# Substitutions in a minibinder for a DUF4351 protein

The target is a DUF4351 domain-containing protein from Cyanophyceae.

Target sequence: MVVLRESPWYQEILKEGLQQGLQQGLQQGQMQIVMRQLSRRLGEIPLDLRQQIEGLSEAEIDELLEASLTRFESLQDLRTWLTQANR

Starting binder sequence: SSESEEEKEAILEAIEEEEDELFEILDELVRRLKASGDSEGAEDLVRQIRKILRILQILAFIKIVVENS

The predicted pose of the binder on its target:
């Protein structure tokens, strides 16, 4: 069993992430997590909706992620949210 | 080398296991939030949910870095 904090290779990767700009890395991770959460909740996300989500700002993706946890029960809810956000 | 590739795969597996566990914790916190009618308990739950989401985002980024290293 690998304990992440004890791996020297993991520690070096973490340092490289900090040096290369944590903000950019968090945005990439943010996009992956929102897509995973939406897929877990709603099933496969149609291409048109994925493209709309990829165009959202960091703040909008944060709002979408939080809304998806509590308010989304269908793809229509996602579609409505994206329309009302006026992107 | 093959040793570095094996270490990379082990780290990726550990990250994925942690992500799975965090999503399970996230699901439980959301369930508690939906059941909560109390604003003070709800604020603490929202704070915990946001922490879990931030950790997930960081782990997802680390996975990208490891995959490309």
């Amino acid at each position: 069993m690998v304990v992440l904090r004890e791996s020297p290779w993991y520690q070096e990767i973490l340092k490289e992430g900090l040096q290369q700009g944590l903000q950019q890395g968090l945005q990439q991770g943010q996009m992956q997590i929102v897509m995973r959460q939406l897929s877990r909740r709603l099933g496969e996300i149609p291409l048109d909706l994925r493209q709309q989500i990829e165009g959202l700002s960091e703040a909008e993706i944060d709002e979408l992620l939080e809304a998806s946890l509590t308010r989304f029960e269908s793809l229509q809810d996602l579609r409505t949210w994206l329309t009302q956000a006026n992107r | 080398s093959s040793e570095s590739e094996e270490e990379k795969e082990a780290i990726l597996e550990a990250i994925e296991e942690e992500e799975d566990e965090l999503f399970e914790i996230l699901d439980e916190l959301v369930r508690r939030l939906k059941a909560s009618g109390d604003s003070e308990g709800a604020e603490d739950l929202v704070r915990q949910i946001r922490k879990i989401l931030r950790i997930l985002q960081i782990l997802a980024f680390i996975k990208i870095v490891v995959e490309n290293s």

All structures and outcomes here are model predictions, untested by experiment.

## Trial 1: L56F

Leu56, in helix 2 of the binder, rests against target Ile33. The likely effect of L56F is that binding gets much weaker. The variant cannot be placed reliably on the target, perhaps because the rigid ring does not fit the space that leucine occupies. The starting design remains the baseline.

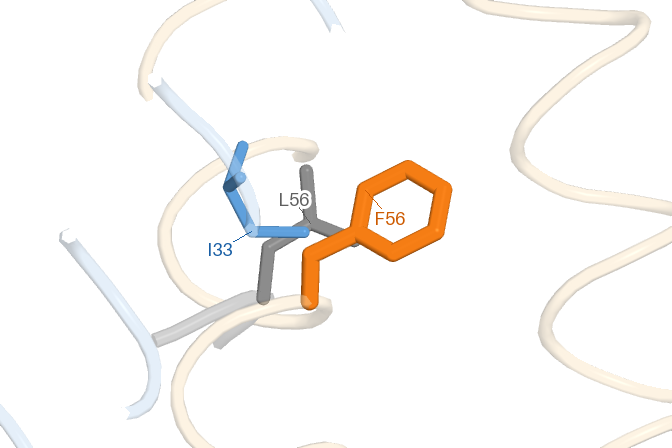
L56F beside target Ile33, with the old side chain in gray, the new one in orange and target residues in blue. Here and below, any dashes link polar atoms that lie close in one sampled model; a bond that most other predictions lack is treated as absent in the text.

## Trial 2: F61A

Phe61, in binder helix 2, lies over target Gly17 and Gly25. Carrying F61A, the binder is predicted to bind better than the baseline.

Ala61 sits against target Gly25 and Leu26. Binder Ile58 and Ile62 lose their respective contacts with target Leu26 and Tyr10, and binder Lys63 is no longer near the like charge of target Arg36. Glycines leave the target backbone exposed, so a methyl group may let the helices nest more comfortably than a ring does. F61A is carried forward.

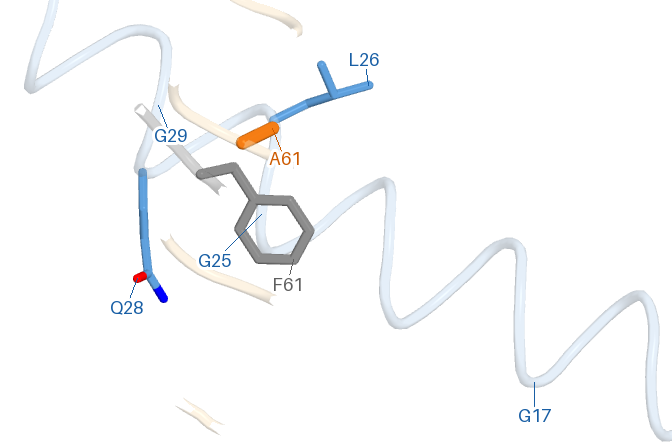
F61A with target Gly17, Gly25, Leu26, Gln28 and Gly29.

## Trial 3: F23Q

Phe23, in binder helix 1, lies against target Ile33, Arg36 and Arg40. If we introduce F23Q, we expect looser binding.

Gln23 hydrogen-bonds to target Gln37 and still touches Arg40, but gives up Ile33 and Arg36. Binder Asp20 loses its salt bridge to target Arg36, which binder Lys63 approaches again. The hydrogen bond probably cannot repay the loss of the ring's broad nonpolar surface. Phe23 stays.

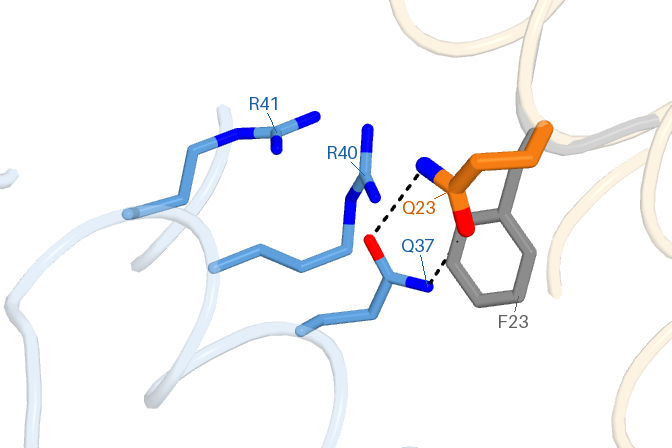
F23Q with target Gln37, Arg40 and Arg41, the old binder overlaid on the new complex.

## Trial 4: E19P+A60P

Binder Glu19, in helix 1, forms a salt bridge with target Arg36, while Ala60, in helix 2, touches target Gly29 and Ile33. In the model, E19P+A60P seems highly unfavorable to binding.

No dependable complex emerges. Proline lacks the backbone amide hydrogen that a helix needs, so either helix or both may be distorted, though the two effects cannot be separated. Neither substitution is kept.

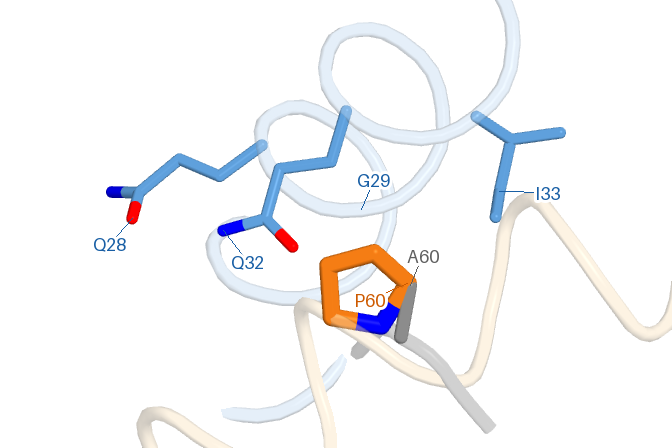
A60P overlaid on the baseline complex, with target Gln28, Gly29, Gln32 and Ile33.

## Trial 5: R32K

Arg32, in binder helix 1, has no lasting contact with the target. The R32K variant is predicted to bind about as well as the baseline. Lys32 also stays out of the interface, and exchanging one positive side chain for another there presumably changes little. The substitution is not adopted.

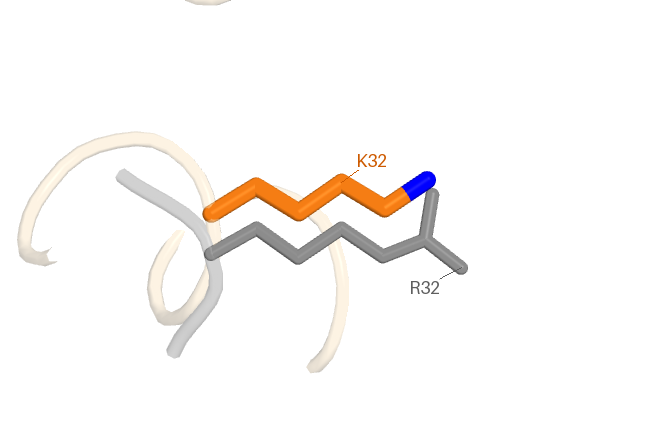
R32K, with no target residue near enough to draw.

## Trial 6: A42G

Ala42, in binder helix 2, lies outside the interface. With A42G, predicted affinity stays about where it is. Gly42 likewise finds no partner, and a contact between binder Leu53 and target Leu69 disappears at no evident cost. Glycine tends to loosen helices, but this site appears to tolerate it. The baseline keeps Ala42.

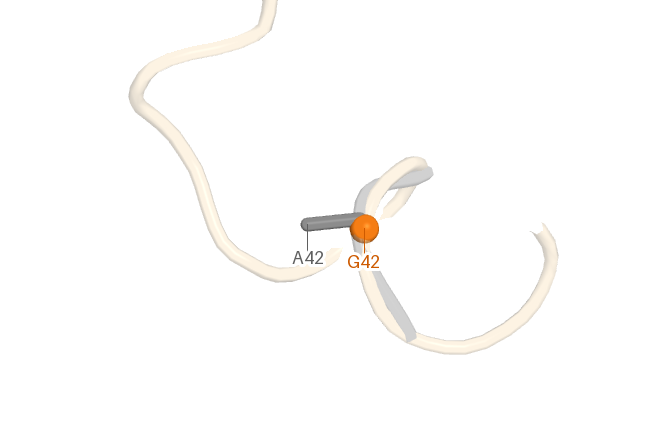
A42G, the old binder overlaid on the new complex, with no target residue in range.

## Trial 7: F23N

The ring of binder Phe23 covers target Ile33, Arg36 and Arg40. The likely effect of F23N is that binding gets far weaker. The model finds no convincing bound arrangement. Asparagine is polar like glutamine but shorter, so it may lose the ring's packing without reaching a compensating hydrogen bond. F23N is dropped.

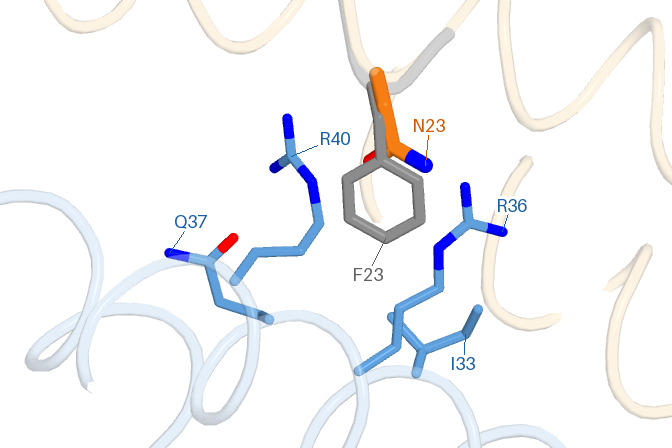
F23N overlaid on the baseline complex, with target Ile33, Arg36, Gln37 and Arg40.

## Trial 8: F23Y

This substitution adds a hydroxyl to binder Phe23, where it meets target Ile33, Arg36 and Arg40. Carrying F23Y, the binder is severely impaired in predicted binding relative to the baseline.

Its placement on the target is too uncertain for contacts to explain the loss. One possibility is that the ring's tip has neither room nor a suitable partner for a polar group. The baseline is unchanged.

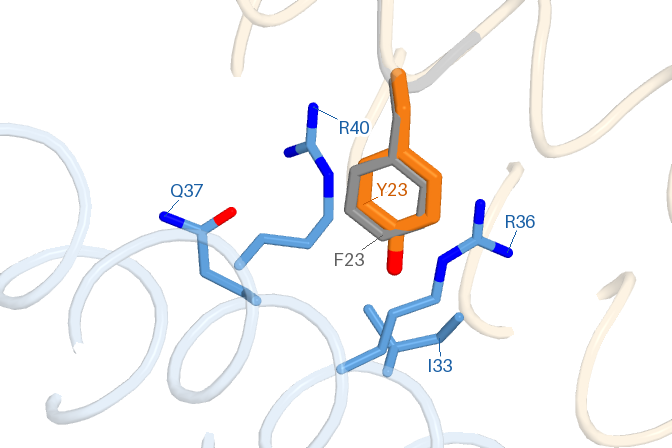
F23Y overlaid on the baseline complex, with target Ile33, Arg36, Gln37 and Arg40.

## Trial 9: F23K

Lysine now replaces binder Phe23 against target Ile33, Arg36 and Arg40. If we introduce F23K, we expect much looser binding. Again there is no trustworthy binding mode. A flexible, positive side chain would plausibly repel both arginines and cover the isoleucine poorly. Phe23 is retained.

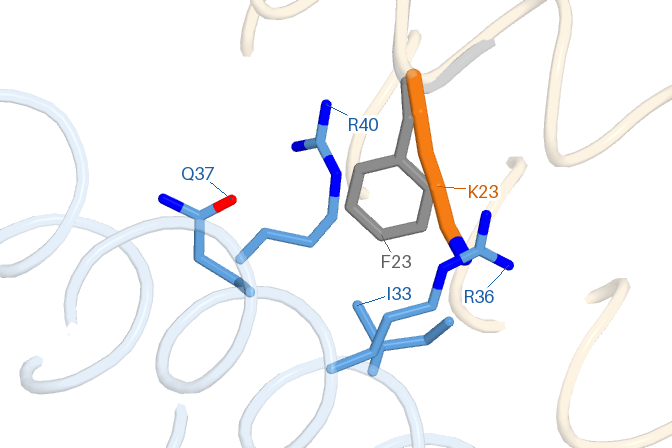
F23K overlaid on the baseline complex, with target Ile33, Arg36, Gln37 and Arg40.

## Trial 10: E19I

Glu19, in binder helix 1, pairs with the positive charge of target Arg36. Placed in the baseline, E19I seems favorable to modelled binding.

Ile19 only grazes that arginine, but binder Glu16, about a helical turn away, takes up a salt bridge with it. The target's charge thus stays paired, which may explain why Glu19 is dispensable, though the contacts do not clearly explain a gain. E19I joins the baseline.

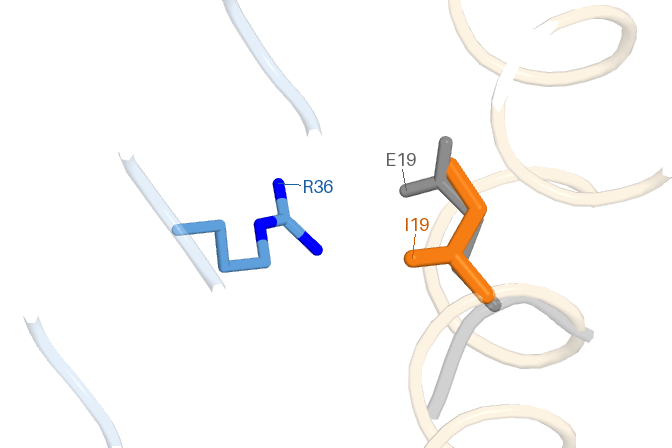
E19I with target Arg36, the old binder overlaid on the new complex.

## Trial 11: Q57L+L59M

In binder helix 2, Gln57 lies against target Gln30 and Ile33, while Leu59 has no consistent target partner. The Q57L+L59M variant is predicted to be a weaker binder than the baseline.

Leu57 touches the same two residues, and Met59 brushes target Leu4 and Tyr10. These contacts do not account for the decline, and either substitution could be responsible. Both are discarded.

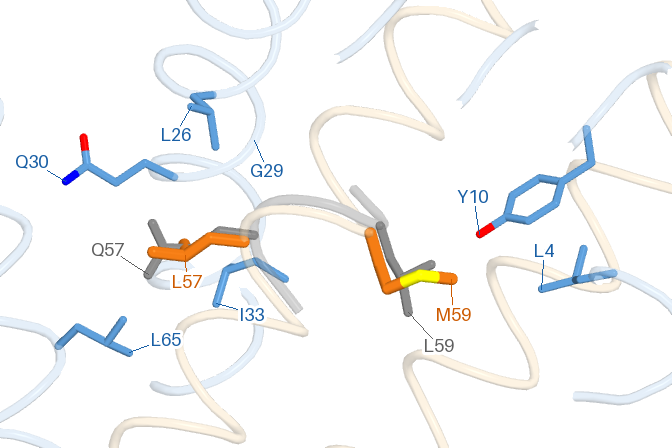
Q57L+L59M among target residues including Leu4, Tyr10, Gln30 and Ile33.

## Trial 12: A60K+V66I

Binder Ala60 faces target Gly29 and Ile33, and Val66, further along helix 2, touches target Trp9 and Ile13. With A60K+V66I, affinity is expected to fall sharply.

Lys60 keeps alanine's partners and hydrogen-bonds to target Gln32, but brings a positive charge close to target Arg36. Ile66 loses target Trp9 and only skims Ile13. Repulsion, crowding and lost packing could each contribute. The pair is not kept.

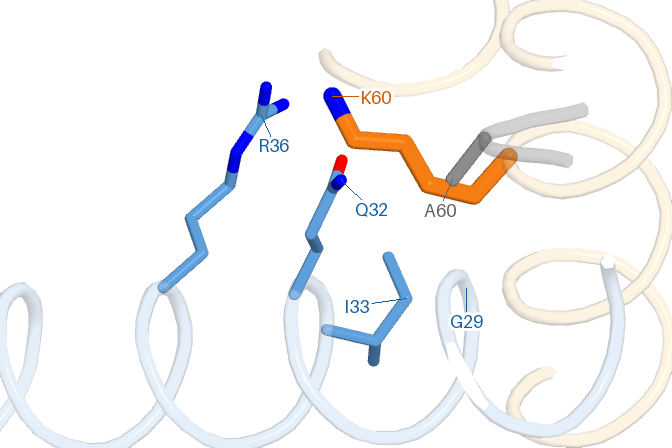
A60K with target Gly29, Gln32, Ile33 and Arg36.

## Trial 13: I11E+I55M

Binder Ile11, in helix 1, leans on target Trp9, while Ile55, in helix 2, makes no persistent target contact. The likely effect of I11E+I55M is that predicted binding gets stronger.

Neither Glu11 nor Met55 engages the target consistently, so the contacts leave the gain unexplained. Both residues suit a helix better than beta-branched isoleucine and might steady the binder's fold, but neither can be credited alone. Both enter the baseline.

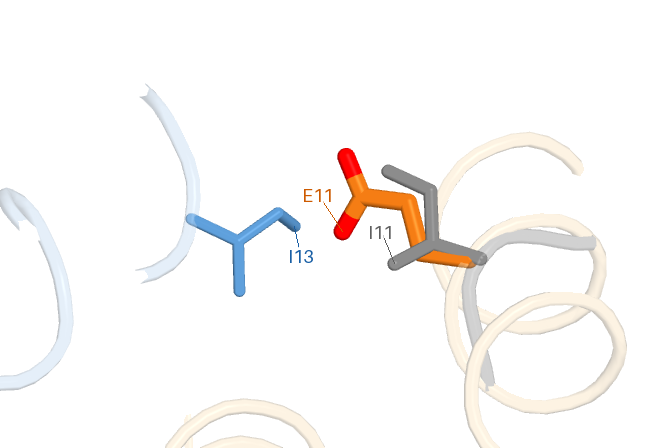
I11E with target Ile13, the old binder overlaid on the new complex.

## Trial 14: F23Q

In the current baseline, binder Phe23 contacts target Ile33, Arg36, Gln37 and Arg40. Carrying F23Q, this binder is impaired in computed binding.

Gln23 hydrogen-bonds to target Arg36 and Gln37 and lies along Arg36 and Arg40, but leaves Ile33. The binder shifts on the target, and its Glu16 loses the salt bridge to target Arg36. As in trial 3, polar contacts appear to be a poor exchange for the ring. F23Q is set aside.

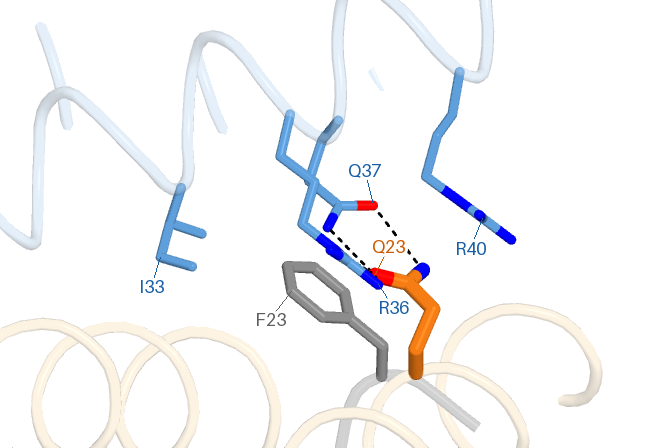
F23Q with target Ile33, Arg36, Gln37 and Arg40.

## Trial 15: F23W+K63P

Binder Phe23 sits among target Ile33, Arg36, Gln37 and Arg40, and binder Lys63, in helix 2, is near the like charge of target Arg36. If we introduce F23W+K63P, we expect far looser binding.

Trp23 keeps all of phenylalanine's partners, and Pro63 has no regular target contact. Proline may disrupt the helix, outweighing any relief from repulsion, or the larger ring may fit badly. This trial cannot tell which, and neither substitution is retained.

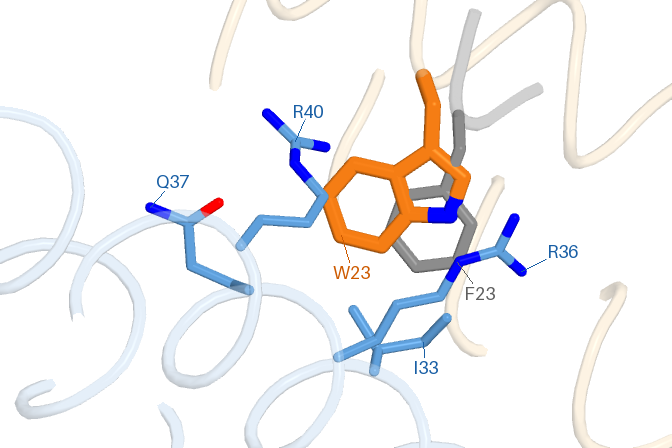
F23W with target Ile33, Arg36, Gln37 and Arg40.

## Trial 16: G41E

Gly41, early in binder helix 2, has no stable target contact. In the model, G41E seems inconsequential for binding. Glu41 also remains clear of the target, which probably explains why its charge matters little. Binder Arg50 gains packing against target Glu66 without apparent benefit. The baseline keeps Gly41.

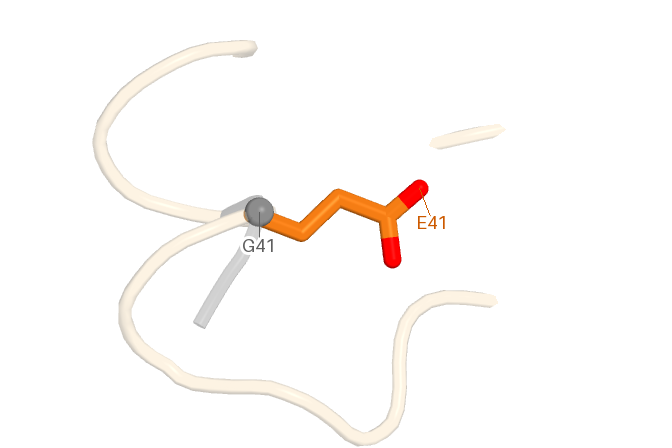
G41E, the old binder overlaid on the new complex, with no target residue close enough to show.

## Trial 17: L53G

Leu53, in binder helix 2, makes a hydrophobic contact with target Leu65. With L53G, affinity is predicted to decrease greatly.

Gly53 no longer holds that contact, and the binder moves. Its Lys34 parts from target Thr70, and its Gln57 from target Ile33. Leucine probably helps fix the binder's position, and a mid-helix glycine may also weaken the fold. Leu53 stays.

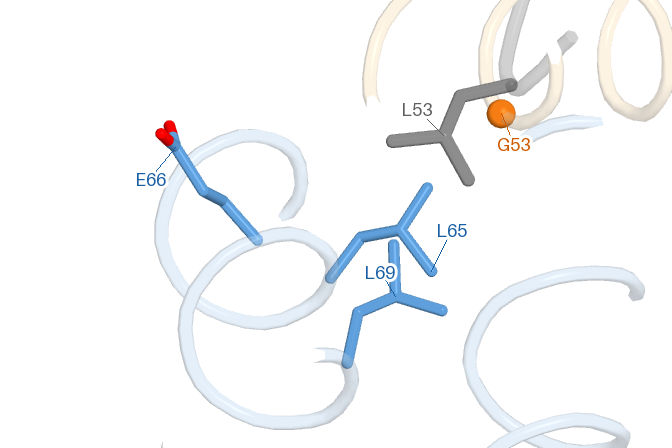
L53G with target Leu65, Glu66 and Leu69.

## Trial 18: Q57I

Gln57, in binder helix 2, touches target Gln30 and Ile33. The Q57I variant is predicted to be a stronger binder than the baseline.

Ile57 keeps both partners. Binder Arg50 gains packing against target Glu66, and binder Lys63 is no longer close to target Arg36. A nonpolar, beta-branched side chain may fit this surface especially well. Hydrophobicity alone may not suffice, since leucine here fares worse in trial 11, although L59M clouds that comparison. Q57I is kept.

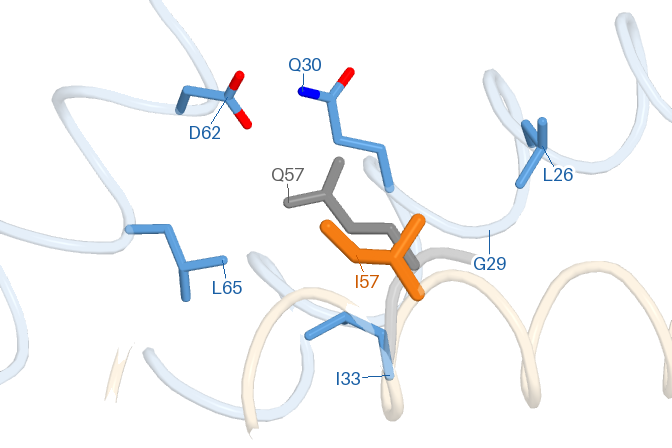
Q57I with target Leu26, Gly29, Gln30, Ile33, Asp62 and Leu65.

## The final design and what the target favors

The best design carries I11E+E19I+I55M+Q57I+F61A. It is predicted to bind far better than the starting design, through a confidently modelled interface.

Final binder sequence: SSESEEEKEAELEAIEEEIDELFEILDELVRRLKASGDSEGAEDLVRQIRKILRMLIILAAIKIVVENS

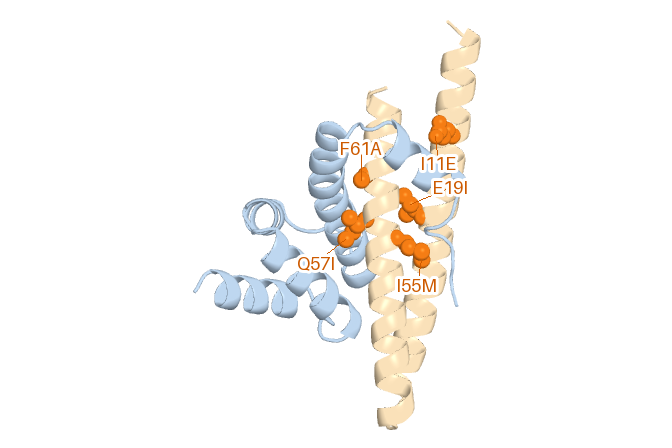
The final complex, with the target in pale blue, the binder in pale orange and side chains that differ from the start as orange spheres.

The predictions favor nonpolar packing around target Ile33, supplied by binder Phe23, Leu56, Ile57 and Ala60. Shape appears to matter, since every variant replacing Phe23 fares worse, as does phenylalanine at binder position 56. Opposite target Gly25 and Gly29, small side chains are favored, with direct evidence for binder Ala61 and only a paired trial for Ala60.

A second hydrophobic patch joins binder Leu53 to target Leu65, and binder Leu26 and Val30, neither of them varied, to target Leu69. Complementary charges flank this packing in the model: binder Glu16 and Asp20 pair with target Arg36, binder Asp27 with target Arg40, and binder Arg50 with target Glu66.

On the binder, the predictions argue against polar or charged residues at position 23, large rings at 56 and 61, and glycine at 53. With less certainty, because the substitutions come in pairs, they also disfavor proline within the helices and added positive charge near target Arg36.